# Design review of a nanobody against an RNA binding protein

Target, an RNA binding protein: MDILGYVVQQRVVINLKSGTAVMGVVTAKKRTFCIVRDAEVVEPGAHPVRADGEVLIERADIDYIQLPERR

Starting nanobody, numbered sequentially along the chain: QVQLVESGGGLVQAGASLRLSCAASGSTSSGYTNYMGWYRQAPGKQRELVAAINVNNGSTNYADSVKGRFTISRDRAKNMVYLQMNSLKPEDTAVYYCNFIAVNYRGYSESWGQGTQVTVSS

In silico complex, binder last:
């Protein structure tokens, strides 16, 4: 099962092994990375920053992905 | 709504230690990525980062001026974050503020404590 295929076209939080969180829409998956648009990046000790353009995230750097909560 | 309560500030001599605590209370549901940290502001200066931590995985970030002297830690069960401040210097004198950021897929929220005064005399 391909976890990145599951989240394509969804707005998610991608938690990196580094402790960085990337909020955005996963628009594509590739063999070794995914592409996130409309992204905001959160790190310890830094105010959240909107990333212009696309953010590429290596599969190997991903810890876990938070999906929308049903309400 | 997250509320933050700082404690542990005070007046100490240079070279002494202090331990600051910050308790986060309120509803921060499961599924959030949470960051906590300490910032400080001396009179006439801008608020600056001291130390911060990703509560979920323990990753930290420290200002260069405090590396080796200050340590941030967390207690996930109690929603507490601590700042151990060793080898205090007069230039560490400031109001120390606790900061909380909660992140989910819809956005983030940011909360600040009211601050605790730390004064280091020479």

All structures and binding outcomes here come from prediction, and none is measured.

(1) The first candidate puts leucine in place of Ile101 and phenylalanine in place of Tyr105, both in the binder's CDR3. Ile101 only grazes target Val42, while Tyr105 rests against target Arg11, Val12 and Pro68. The pair is predicted to be deleterious, so the starting sequence remains the working design. Leu101 reaches target His47, and Phe105 extends to target Val13, Gln66 and Leu67. These added contacts do not explain the result.

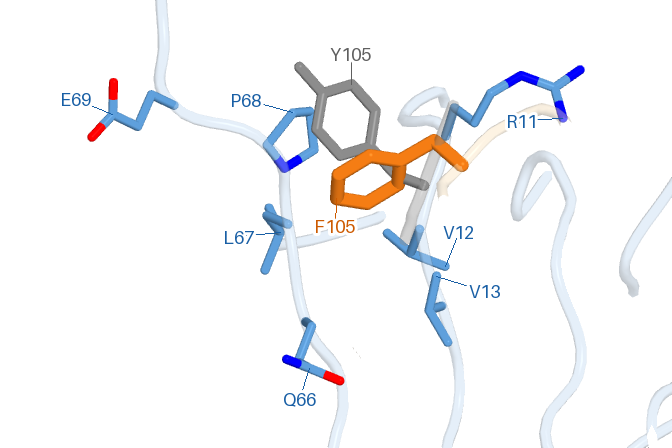
Phenylalanine (new, orange) in place of Tyr105 (old, gray), with target residues in blue, including Arg11, Val12 and Pro68. These views use one predicted model apiece and draw its polar contacts as dashes; the text goes by what most predictions agree on, which may be fewer bonds.

(2) Leucine replaces Tyr35 in CDR1, and tyrosine replaces Asn61 in CDR2. Tyr35 lies against target Ala21 and Val42 through Pro44, hydrogen bonding to the backbone of target Gly19, Ala21 and Val42. Asn61 touches target Pro44 and bonds to its backbone. The candidate is predicted to destabilize the complex greatly and is dropped. No reliable binding geometry emerges, perhaps because leucine cannot cover the ring's footprint or tyrosine crowds position 61.

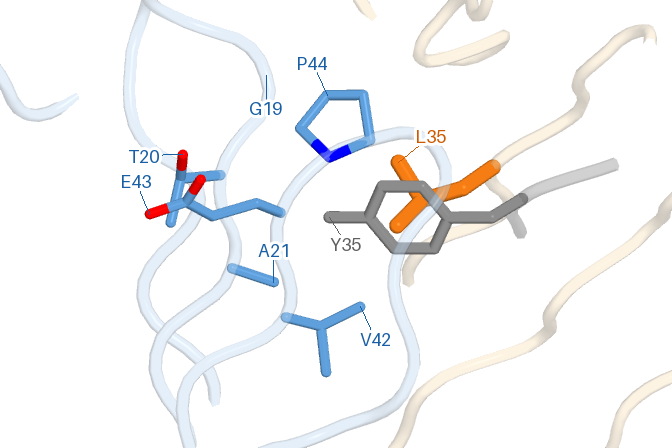
Leucine in place of Tyr35, near target Ala21 and Val42 through Pro44.

(3) This candidate has glutamine in place of Asn57, which bonds to the backbone of target Lys17, and leucine in place of Tyr108, which contacts target His47 and Pro48. The predicted effect is deleterious, and the working design stands. Gln57 keeps the bond and Leu108 meets target Met23, Val42 and Pro48. Binder Tyr39 and Asn56 lose their hydrogen bonds to the target, which may outweigh the gains.

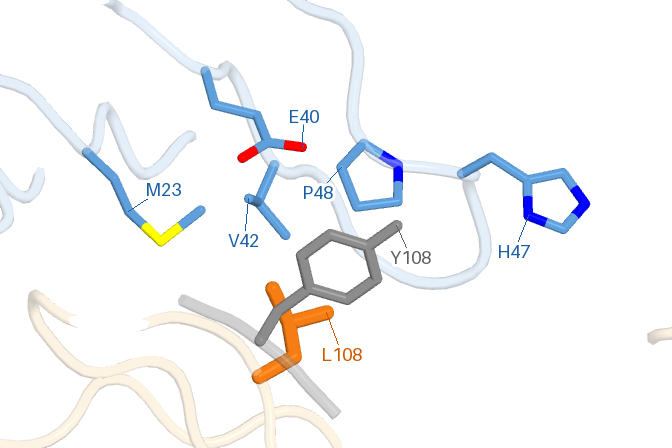
Leucine in place of Tyr108, among target Met23, Val42, His47 and Pro48.

(4) In CDR2, isoleucine replaces Ala52, which sits against target Pro44, and aspartate replaces Asn56, which hydrogen bonds to target Tyr64. Together they are predicted to be strongly deleterious and are set aside. The nanobody can no longer be placed with confidence. A branched side chain may not fit beside the proline, though the new charge could also be responsible.

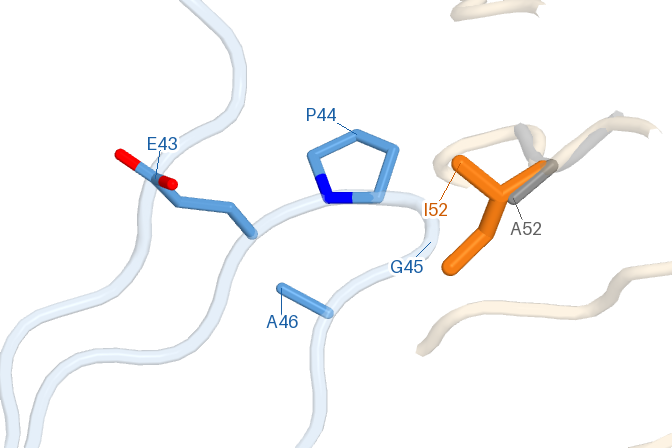
Isoleucine in place of Ala52, laid onto the earlier design's pose beside target Glu43 through Ala46.

(5) Valine replaces Tyr35, tryptophan Ser59, alanine Asn61 and glutamate Tyr108. Tyr35 and Asn61 both meet target Pro44, Ser59 bonds to the backbone of target Ser18, and Tyr108 touches target His47 and Pro48. A large destabilization is predicted, and nothing is kept. With no dependable pose, the cause is unclear, but shrinking both residues at the proline plausibly removes important packing.

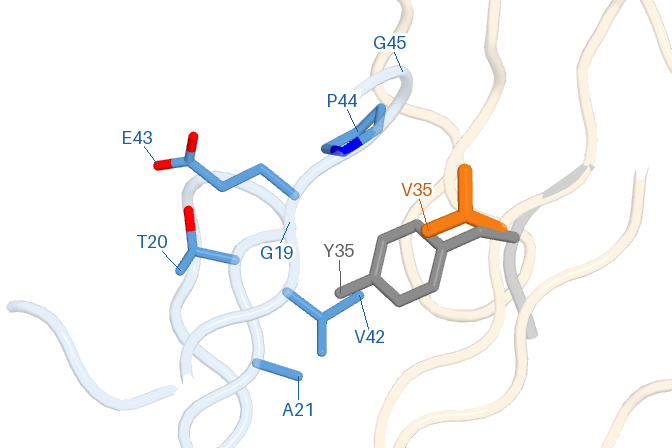
Valine in place of Tyr35, near target Gly19, Ala21, Val42 and Pro44.

(6) Phenylalanine replaces Tyr35, glutamine Asn57, isoleucine Ser59 and aspartate Tyr105. The first three original residues all hydrogen bond to the target backbone, and Tyr105 lies on target Arg11, Val12 and Pro68. This combination is predicted to be strongly beneficial and becomes the working design. Phe35 keeps the ring packing without the hydroxyl's bonds, Gln57 bonds to target Asp63 and the Leu16 backbone, and Ile59 covers target Ser18 and Gly19. Asp105 keeps its predecessor's neighbors, and its charge may suit target Arg11. No single substitution can take the credit.

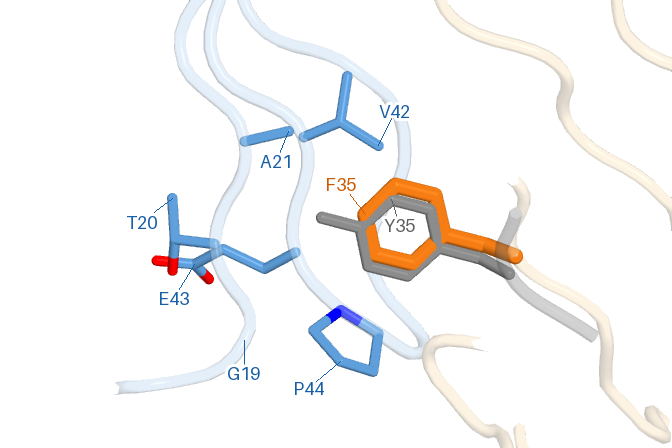
Phenylalanine in place of Tyr35, beside target Ala21 and Val42 through Pro44.

(7) Leucine goes in place of Asn54, a hydrogen bond partner of the target Gly19 backbone, and tryptophan in place of Tyr108, now against target Glu40 and Pro48. The prediction is strongly deleterious, leaving the working design unchanged. No convincing pose is found. Leucine's side chain cannot hydrogen bond and tryptophan needs more room, so either could be the cause.

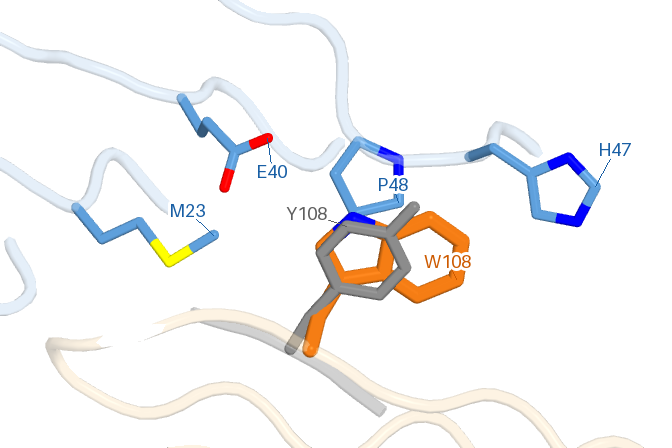
Tryptophan in place of Tyr108, with target Met23, Glu40, His47 and Pro48.

(8) Tyrosine replaces Asn34, which has no consistent target contact, and leucine replaces Arg106, which brushes target Arg11 and Met23. The pair is predicted to stabilize the complex, and both are carried forward. Tyr34 still makes no lasting contact, while Leu106 settles against target Arg71. Removing a positive charge near the target's arginines may relieve repulsion, although an indirect effect of Tyr34 is possible.

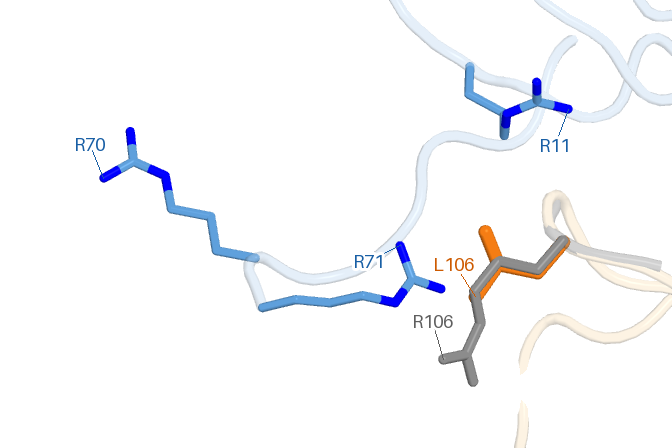
Leucine in place of Arg106, near target Arg11, Arg70 and Arg71.

(9) Tyrosine replaces Phe35, valine Ile59, glycine Asn104 and alanine Leu106. In that order, the outgoing residues cover the target's Ala21 and Pro44 patch, contact its Ser18 and Gly19, skim its Val13 and Met23, and lean on its Arg71. Predicted to be strongly deleterious, the candidate is discarded. Tyr35 regains its hydrogen bonds and Val59 keeps the same partners, but Ala106 loses target Arg71. That loss, a looser CDR3 with glycine, or the cost of burying a hydroxyl could each contribute.

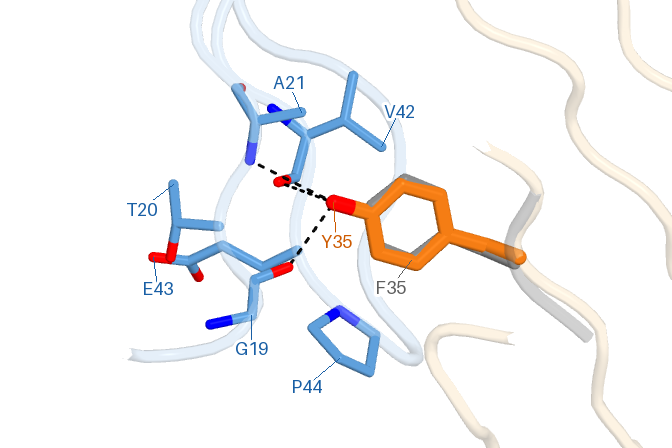
Tyrosine in place of Phe35, beside target Gly19, Ala21, Val42 and Pro44.

(10) Arginine replaces Ile59, threonine Asn104, tyrosine Asp105 and aspartate Leu106. Ile59 covers target Ser18 and Gly19, Asn104 is peripheral, and Asp105 forms a salt bridge with target Arg71, which Leu106 also touches. The set is predicted to destabilize the complex and is not adopted. Arg59 adds a bond to the target Lys17 backbone, but both links to target Arg71 disappear, a likely source of the penalty.

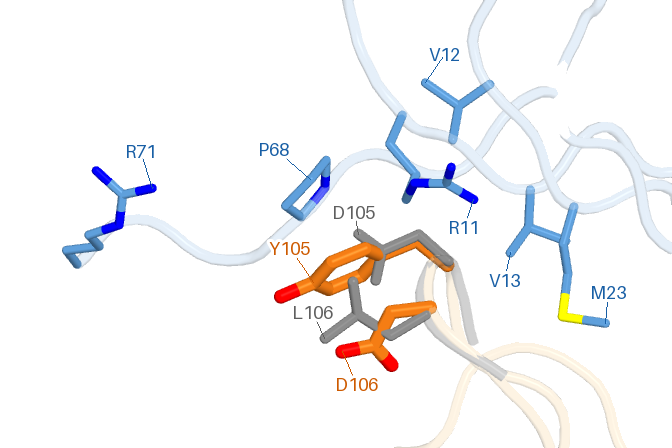
Tyrosine in place of Asp105 and aspartate in place of Leu106, near target Arg11, Pro68 and Arg71.

(11) Serine takes the place of Asn54 and leucine that of Asn61. These asparagines bond to the target backbone at Gly19 and Pro44, respectively. The change is predicted to be deleterious, so both asparagines stay. Each new residue makes only glancing contact and both bonds vanish, suggesting that an amide of this reach suits the target's exposed backbone.

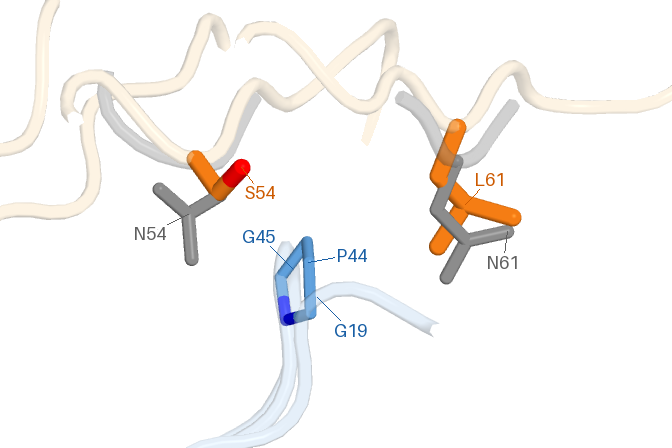
Serine in place of Asn54 and leucine in place of Asn61, with target Gly19, Pro44 and Gly45.

(12) Phenylalanine replaces Tyr32 in CDR1 and glutamate replaces Gly107 in CDR3, where the old residues lightly touch target Gln66 and Met23, respectively. A less stable complex is predicted, and neither substitution is retained. Both positions remain marginal, and binder Leu106 gains contact with target Arg11, so the contacts offer no clear explanation.

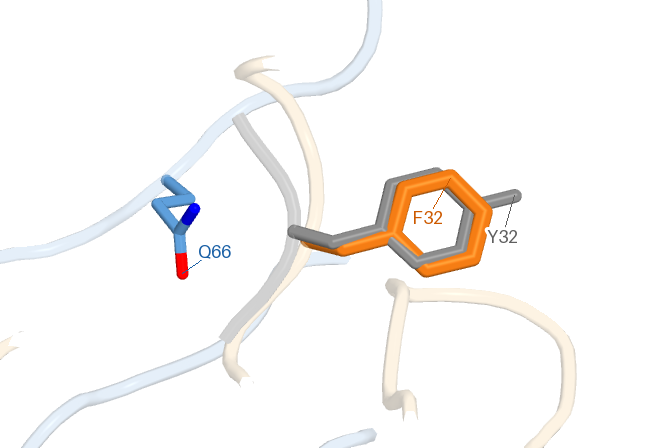
Phenylalanine in place of Tyr32, near target Gln66.

(13) Glycine replaces Ser30, which has no steady partner, and methionine replaces Tyr32, at the edge of target Gln66. This candidate is predicted to be beneficial and takes over as the working design. Gly30 remains without a partner, but Met32 nestles against target Val13, Gln66 and Pro68 and uses its backbone to bond to that glutamine. Binder Asn56 also regains its bond to target Tyr64. Flexible methionine probably fits this patch better than a rigid ring, though glycine may help the loop adjust.

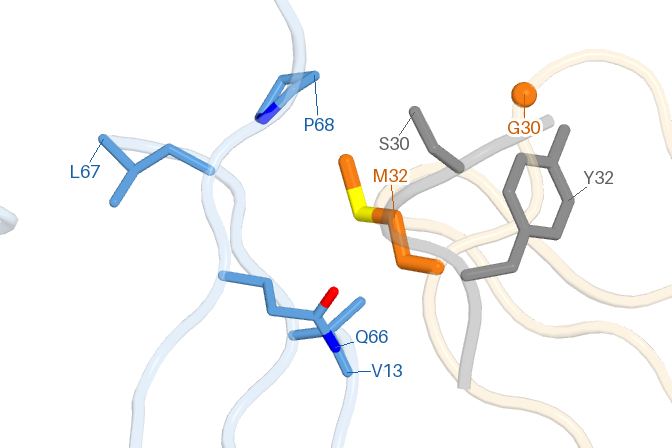
Methionine in place of Tyr32 and glycine in place of Ser30, with target Val13, Gln66 and Pro68.

(14) Tyrosine replaces both Met32 and Asp105, valine replaces Ile59, and aspartate replaces Leu106. Met32 occupies the target's Val13 and Pro68 patch, Ile59 covers its Ser18 and Gly19, and the other two engage its Arg71. The predicted result is deleterious, and the working design holds. Val59 keeps its neighbors and Tyr32 the backbone bond, but the methionine's packing and both links to target Arg71 are gone, which probably explains the decline.

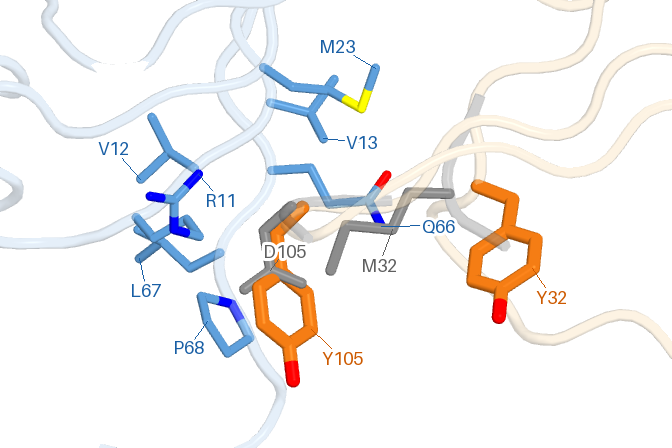
Tyrosines in place of Asp105 and Met32, near target Arg11, Val13, Gln66 and Pro68.

(15) Glutamine replaces both Met32 and Leu106, phenylalanine replaces Gly107, and isoleucine replaces Tyr108. Beforehand, Met32 meets target Val13, Gln66 and Pro68, Leu106 meets target Arg71, Gly107 grazes target Met23, and Tyr108 lies on target Glu40 and Pro48. The substitutions are predicted to destabilize the complex severely and are rejected. Ile108 adds target Met23 and Val42, but Gln32 keeps only target Gln66, and Gln106 and Phe107 hardly engage. Lost nonpolar packing at positions 32 and 106 is a plausible cause.

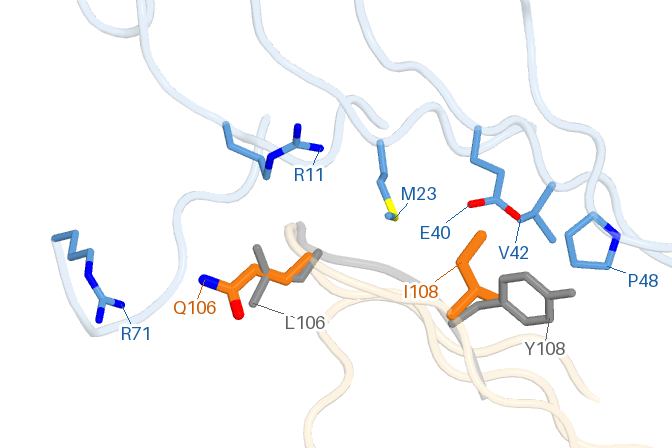
Isoleucine in place of Tyr108 and glutamine in place of Leu106, with target Met23, Glu40, Pro48 and Arg71.

(16) Leucine goes in place of Ala52, against target Pro44, and aspartate in place of Glu110, which just reaches target His47. The pair is predicted to be strongly deleterious and goes no further. Leu52 still touches the proline, while Asp110 has no steady contact. Binder Phe35 loses target Glu43, and binder Tyr39 loses its bond to target Gly45. Extra bulk at position 52 may push this target loop away, consistent with candidate 4.

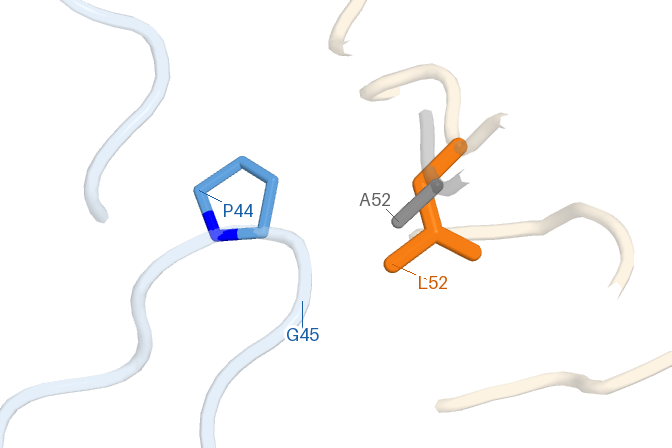
Leucine in place of Ala52, beside target Pro44 and Gly45.

(17) Phenylalanine replaces Val103, seated among target Val13, Met23 and Val42, and histidine replaces Glu110, on the fringe of target His47. The complex is predicted to be much less stable, so the working design is kept. Phe103 adds target Ala21 and His110 stays peripheral. CDR1's bonds to target Gln66 rearrange, while binder Asn56 and Asp105 lose target Tyr64 and Arg11, respectively. The ring may be too large, shifting the surrounding interface.

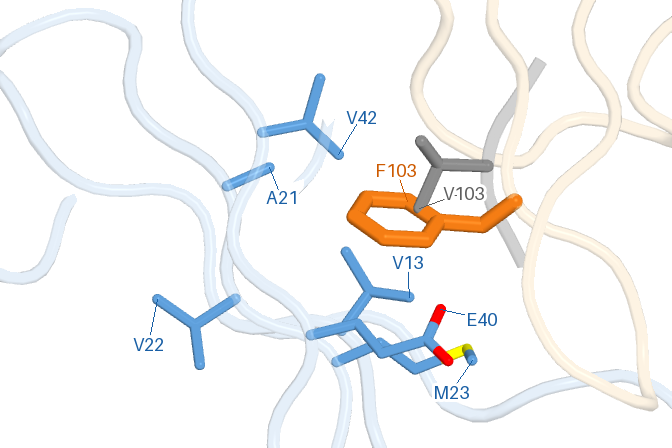
Phenylalanine in place of Val103, among target Val13, Ala21, Met23 and Val42.

The best design is candidate 13, which also carries the substitutions of candidates 6 and 8. Its interface is modelled with confidence, and its complex is predicted to be far more stable than the starting one.

Its sequence: QVQLVESGGGLVQAGASLRLSCAASGSTSGGMTYFMGWYRQAPGKQRELVAAINVNQGITNYADSVKGRFTISRDRAKNMVYLQMNSLKPEDTAVYYCNFIAVNDLGYSESWGQGTQVTVSS

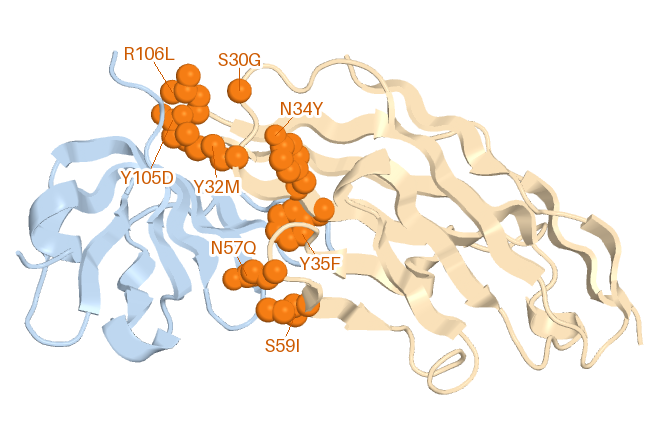
The whole final complex, with the target pale blue, the binder pale orange and side chains that differ from the start as orange spheres.

Against this target, the predictions favor a close fit around its Val42 to Gly45 stretch, with phenylalanine at binder position 35, a small alanine at 52, and support from framework Tyr39 and Leu49. On the target's strands they favor moderately sized nonpolar side chains, namely binder Met32 and Val103. In CDR2, the amides of Asn54, Gln57 and Asn61 bond to the target backbone, Asn56 bonds to target Tyr64, and Ile59 covers target Ser18 and Gly19. Near target Arg11 and Arg71, the preferred pairing is acidic Asp105 with nonpolar Leu106, while binder Tyr108 rests on target Glu40 and Pro48.

The predictions disfavor added bulk at binder positions 52 and 103, loss of the ring at 35, replacement of the asparagines at 54 and 61, and charged or polar residues at 106. Extra contacts alone do not signal a better design. Because every candidate combines substitutions, each of these single-position preferences remains an inference.